# Mutating a nanobody against a Halohasta winged-helix protein

The target was a ribonuclease R winged-helix domain-containing protein from Halohasta.

Target sequence: MDCDNETHPTDSPPDETILHLLEEHKALPTDRIAAEIEESIATIRDRLKMMAEVGLIERRETANGDVWLIW

Starting nanobody, numbered sequentially along the chain: QVQLVESGGGLVQPGGSLRLSCAASGFTLSRNLSSWVRQAPGEGFEWVSSILSRGTTYDGDSAKGRFTTSRDDAKNTLYLQMSNLQPEDTGVYYCATLLLSASGGPEVSWGQGTQVTVSS

All structures and binding outcomes here came from computed predictions rather than measurements.

## 1. R31D

With R31D, predicted binding fell far below that of the starting design. Arg31, in CDR1, had only grazed the target's Pro9, yet with Asp31 the nanobody could not be placed reliably. So faint a contact does not explain the loss, but this end of the target is acidic and may have repelled the new negative charge.

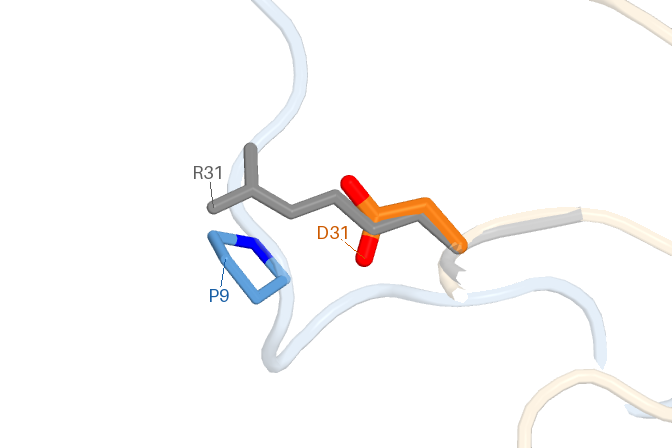
R31D laid onto the earlier design's pose near target Pro9, with the old side chain gray, the new one orange and target residues blue. Here and below, any dashes link polar atoms that lie close in one sampled model; the discussion ignores those that don't recur across predictions.

## 2. P106G

P106G ranked above the starting design in predicted binding and was carried forward. Pro106, in CDR3, had rested against the target's Asp46 and Met50, whereas Gly106 just brushed Met50. Since contact decreased, the benefit may have come from the backbone: replacing a rigid ring with flexible glycine could let the loop settle more comfortably.

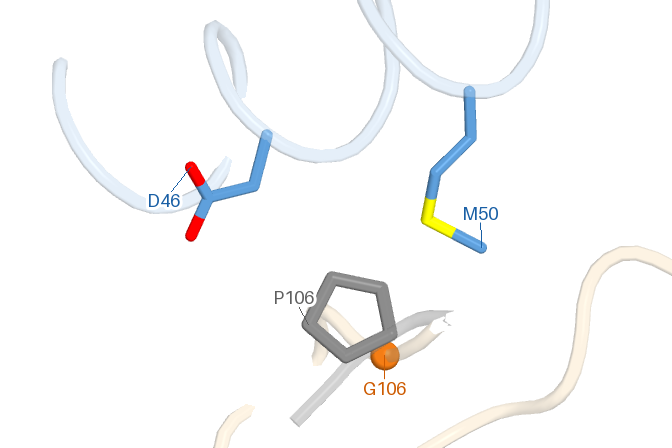
P106G beside target Asp46 and Met50.

## 3. L52M/T56D/L98F

With L52M/T56D/L98F built in, the nanobody was predicted to be a far looser partner than the best design so far. In CDR2, Met52 still met the target's Glu16 but traded Leu19 for His20. Asp56 lost the hydrogen bond Thr56 had made to that glutamate, and put like charges near each other.

In CDR3, Phe98 kept Leu98's contacts with the target's Met50, Met51 and Val54, but lost both the packing and the backbone hydrogen bond with Arg47. The nanobody's Leu33, Ser35 and Trp47 also lost hydrophobic contacts. No single mutation could be blamed.

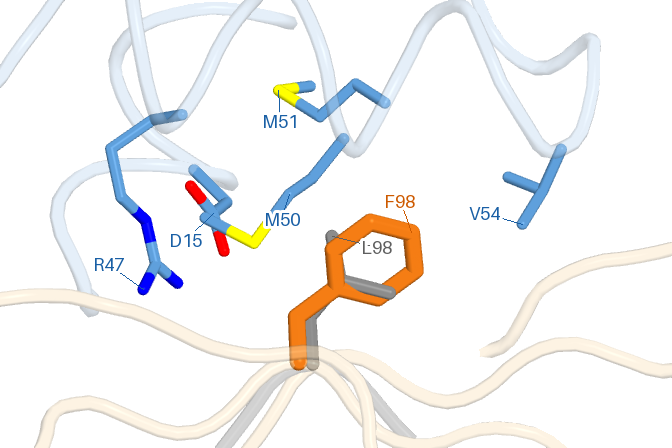
L98F with target Asp15, Arg47, Met50, Met51 and Val54.

## 4. R54S

R54S was a probable improvement in binding and was kept. Arg54, in CDR2, had made only glancing contact with the target's Glu16. Ser54 formed a hydrogen bond to it, and the nanobody's Leu52 gained contact with the target's Asp15. A short, well-placed hydroxyl apparently suited this carboxylate better than a long, mobile side chain of opposite charge.

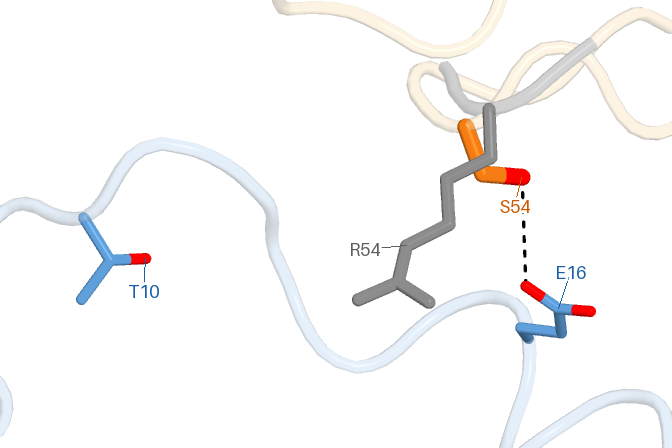
R54S near target Thr10 and Glu16.

## 5. L52P

Under L52P, modelled binding dropped steeply from the best design so far. Leu52 had lain across the target's Asp15, Glu16 and Leu19, but Pro52 scarcely reached Glu16. The nanobody's Tyr58 also lost its packing against target Leu56, and Leu98 against target Arg47. Proline restricts the backbone and has no amide hydrogen, so it may have distorted CDR2 while offering the glutamate nothing.

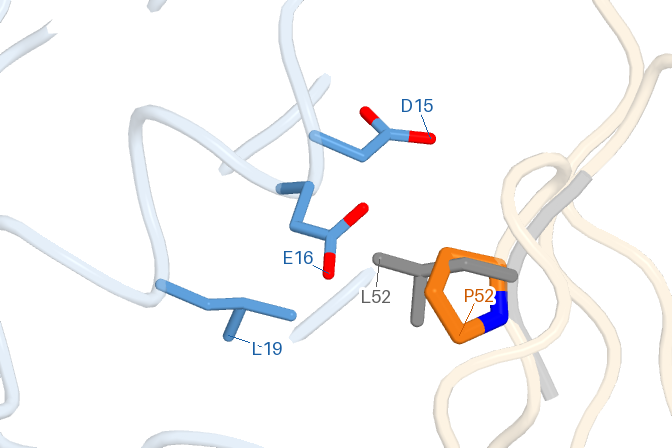
L52P beside target Asp15, Glu16 and Leu19.

## 6. L33I/S50F/S54D

Modelling placed L33I/S50F/S54D far below the best design so far, with no trustworthy binding arrangement. Before the mutations, Leu33 in CDR1 and Ser50 in CDR2 had both touched the target's Leu56, and Leu33 had also met its Asp15. Phenylalanine may have been too large for the serine's space, while Asp54 replaced a hydrogen bond donor to target Glu16 with a repelling charge. These effects could not be separated.

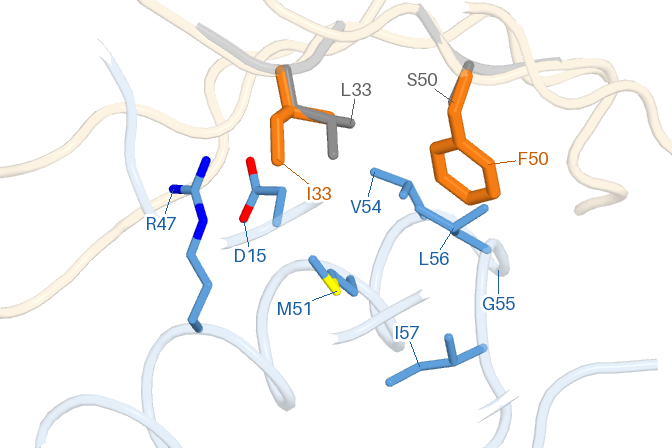
L33I/S50F laid onto the earlier design's pose, with target Asp15, Arg47, Met51, Val54, Gly55, Leu56 and Ile57.

## 7. L52Y/S53Y/G106L

Adding L52Y/S53Y/G106L was expected to make the nanobody a much weaker partner, and no dependable complex emerged. Leu52 had fitted against the target's Asp15, Glu16 and Leu19, while Ser53 and Gly106 had skimmed its Ser12 and Met50, respectively. All three replacements added bulk, so crowding in CDR2, CDR3 or both was a plausible cause.

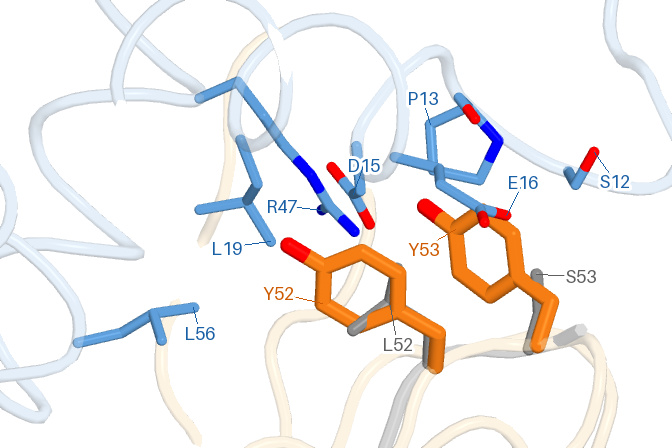
L52Y/S53Y laid onto the earlier design's pose, with target Ser12, Pro13, Asp15, Glu16, Leu19, Arg47 and Leu56.

## 8. N32Y/L52T/L100D

N32Y/L52T/L100D gave a probable gain in binding, and all three mutations were carried forward. In CDR1, Asn32 had lacked a steady partner, but Tyr32 settled against the target's Pro13, a favorable pairing of rings. Thr52 gave up the target's Asp15 and Leu19 and formed a hydrogen bond to Glu16, joining the nanobody's Ser54 and Thr56 around that carboxylate. Asp100, in CDR3, touched target Pro13 as Leu100 had.

Elsewhere, the nanobody's Arg31 gained hydrogen bonds to the backbone of target Asp11 and, through its own backbone, to target Ser12. Leu99 gained a backbone hydrogen bond to target Arg47, although Leu98 stopped packing against that residue. The credit belonged to the three mutations as a set.

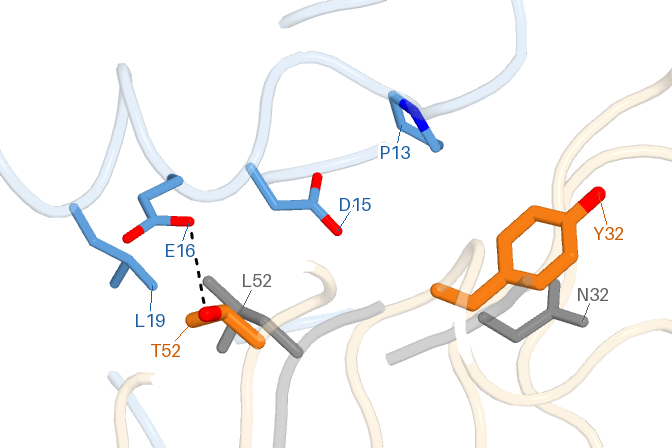
L52T/N32Y with target Pro13, Asp15, Glu16 and Leu19.

## 9. V108H

What V108H did to predicted binding was lower it relative to the best design so far. Val108, in CDR3, had contacted the target's Met50 and Glu53. His108 kept both, reached target Val54 and formed a hydrogen bond to Glu53. The nanobody's Asp100 even gained a salt bridge with target Arg47, and Leu33 and Leu98 picked up packing against target Met51 and Arg47, respectively.

However, Leu98 lost target Met51, and Arg31 lost its hydrogen bonds to target Asp11 and Ser12. The larger ring may have won local contacts at the expense of the fit elsewhere.

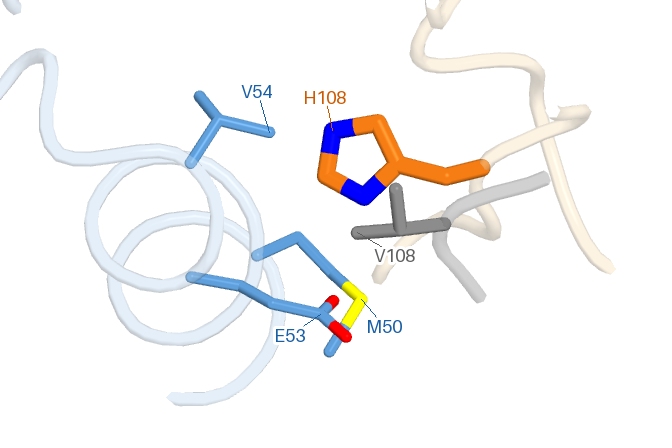
V108H beside target Met50, Glu53 and Val54.

## 10. L33V/T52L/T56N

In predicted binding, L33V/T52L/T56N landed far beneath the best design so far. The shorter Val33 kept the target's Asp15 but no longer reached its Leu56. Leu52 regained target Leu19, yet neither it nor Asn56 preserved the threonines' hydrogen bonds to target Glu16. The nanobody shifted, and Arg31 and Tyr32 lost their hold on the target's Asp11, Ser12 and Pro13. Removing two of the glutamate's three partners may have loosened this whole side.

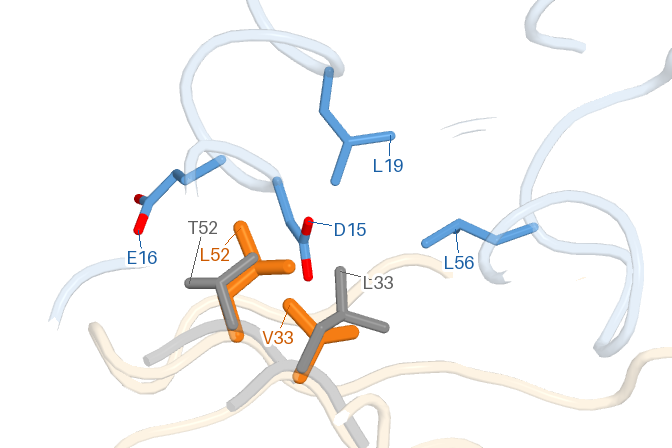
L33V/T52L with target Asp15, Glu16, Leu19 and Leu56.

## 11. R31K/S50R/S54A

Given R31K/S50R/S54A, the target was predicted to find the nanobody a far poorer partner, and the model could not settle on a placement. Arg31 had bonded to the target's Asp11 and Ser12, Ser50 had sat against its Leu56, and Ser54 had bonded to its Glu16. Alanine could not make that last bond, and arginine at position 50 may have forced a long, charged side chain into a tight hydrophobic spot. Neither effect was isolated.

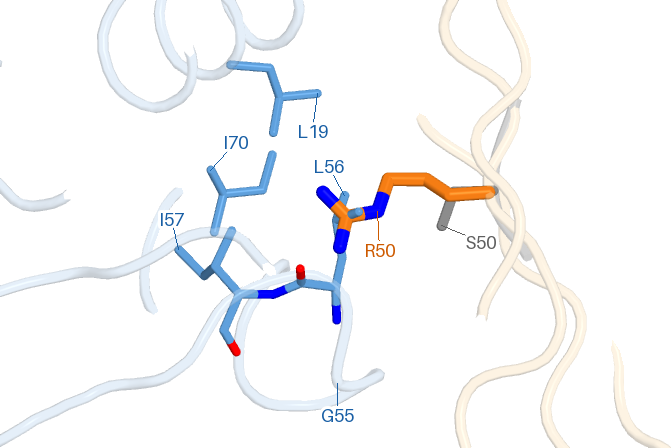
S50R laid onto the earlier design's pose, with target Leu19, Gly55, Leu56, Ile57 and Ile70.

## 12. S54N/A96W/L99I

S54N/A96W/L99I was a probable severe impairment, leaving no reliable bound arrangement. Ala96, at the base of CDR3, had lightly touched the target's Val54, and tryptophan may not have fitted there. Asn54 changed the reach of a hydrogen bond donor to target Glu16, and the branched Ile99 could have disturbed the backbone bond from Leu99 to target Arg47. Any of these might have contributed.

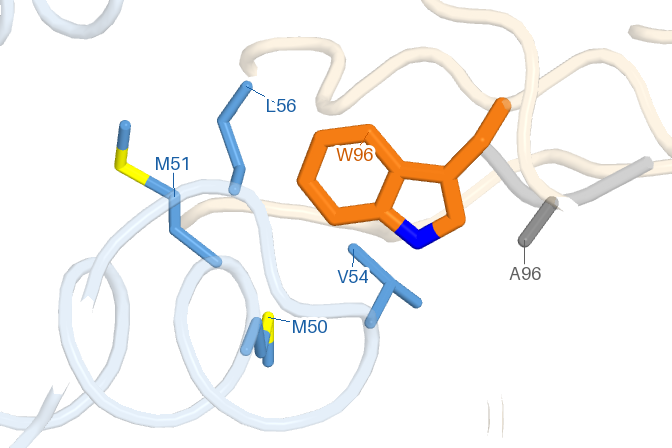
A96W near target Met50, Met51, Val54 and Leu56.

## 13. L33Y

With L33Y, computed binding went down sharply, and no convincing complex was found. Leu33 had been nestled against the target's Asp15 and Leu56. This lone mutation suggested that the space suited a compact aliphatic side chain but could not take a long, rigid aromatic one.

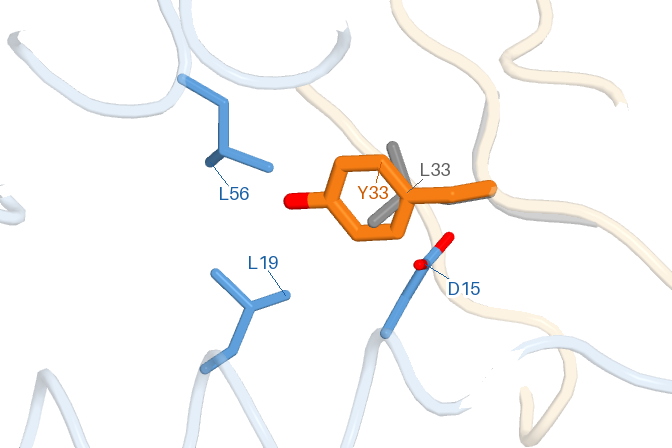
L33Y laid onto the earlier design's pose, with target Asp15, Leu19 and Leu56.

## 14. L29I/T52L/T57I

The predictions put L29I/T52L/T57I below the best design so far. Positions 29 in CDR1 and 57 in CDR2 had no lasting target contact before or after. Leu52 recovered packing against the target's Asp15 and Leu19 but gave up the hydrogen bond to Glu16, and Leu98 again leaned on target Arg47.

As in variant 10, Arg31 lost its hydrogen bonds and Tyr32 left target Pro13. The repeat suggested that Thr52 helped CDR1 engage, although both variants carried other mutations.

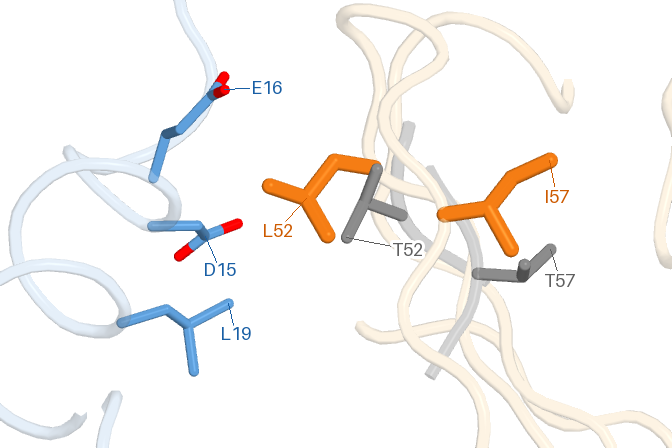
T52L/T57I with target Asp15, Glu16 and Leu19.

## 15. R31K/L33V/E107M

With R31K/L33V/E107M installed, the nanobody was predicted to be an essentially unchanged partner, and the mutations were not kept. Lys31 lost the target's Asp11 but retained the backbone hydrogen bond to Ser12. Val33 held target Asp15 without reaching Leu56, and Met107 in CDR3, like Glu107, only brushed target Met50.

The lost contacts thus seemed dispensable, unless Met107 compensated for them. R31K and L33V were therefore unlikely to be the main problems in variants 11 and 10.

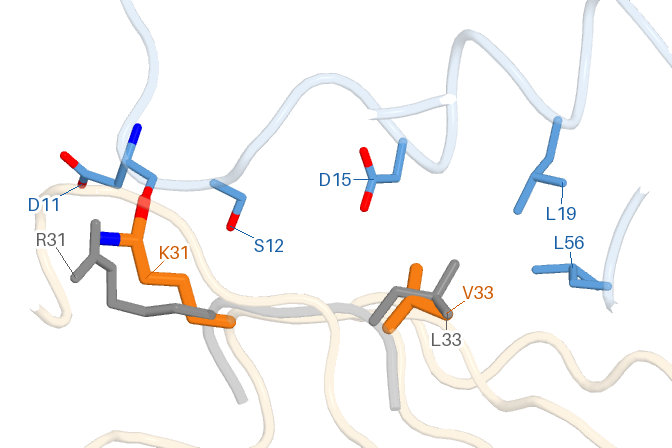
R31K/L33V with target Asp11, Ser12, Asp15, Leu19 and Leu56.

## 16. G106F

G106F meant a probable large loss of binding, with no credible placement on the target. Gly106 had lain just within reach of the target's Met50. Phenylalanine may have crowded that helix or denied CDR3 a bend that glycine allows, in keeping with glycine's earlier advantage over proline.

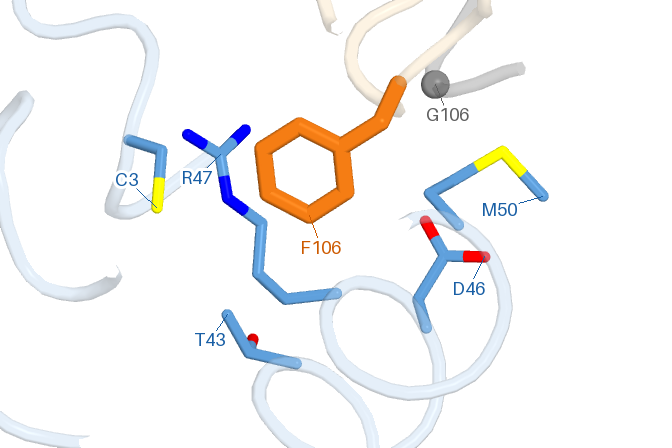
G106F with target Cys3, Thr43, Asp46, Arg47 and Met50.

## The final design and what the target favors

The best design overall was variant 8, which carried N32Y/L52T/R54S/L100D/P106G. Its predicted binding was far better than the starting design's, and its interface was modelled with confidence.

Final sequence: QVQLVESGGGLVQPGGSLRLSCAASGFTLSRYLSSWVRQAPGEGFEWVSSITSSGTTYDGDSAKGRFTTSRDDAKNTLYLQMSNLQPEDTGVYYCATLLDSASGGGEVSWGQGTQVTVSS

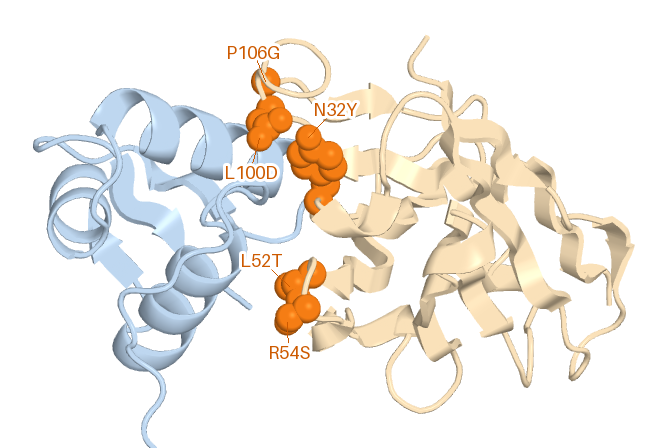
The final complex, with the target pale blue, the nanobody pale orange and side chains that differ from the start as orange spheres.

The predictions favored a close hydrophobic fit over the target's Met50, Met51, Val54 and Leu56. The nanobody supplied it through Leu33, Leu98 and Val108, the small Ser35 and Ser50, and framework residues Val37, Trp47 and Trp110. Tyr58 covered the target's Leu19, Leu56 and Ile70 and formed a hydrogen bond to its Glu23, though Tyr58 and the framework residues were never varied.

Around this core, they favored short hydroxyl side chains at positions 52, 54 and 56 for the target's Glu16, and backbone hydrogen bonds from positions 98 and 99 to its Arg47. The preferred design also had a positive residue at 31, tyrosine at 32 against target Pro13, and glycine at 106.

They disfavored aspartate at 31, proline at 52, histidine at 108, and the aromatic rings tried at 33 and 106. Bulk at 50 or 96 and negative charge beside target Glu16 also looked unfavorable, though these were tested only alongside other mutations.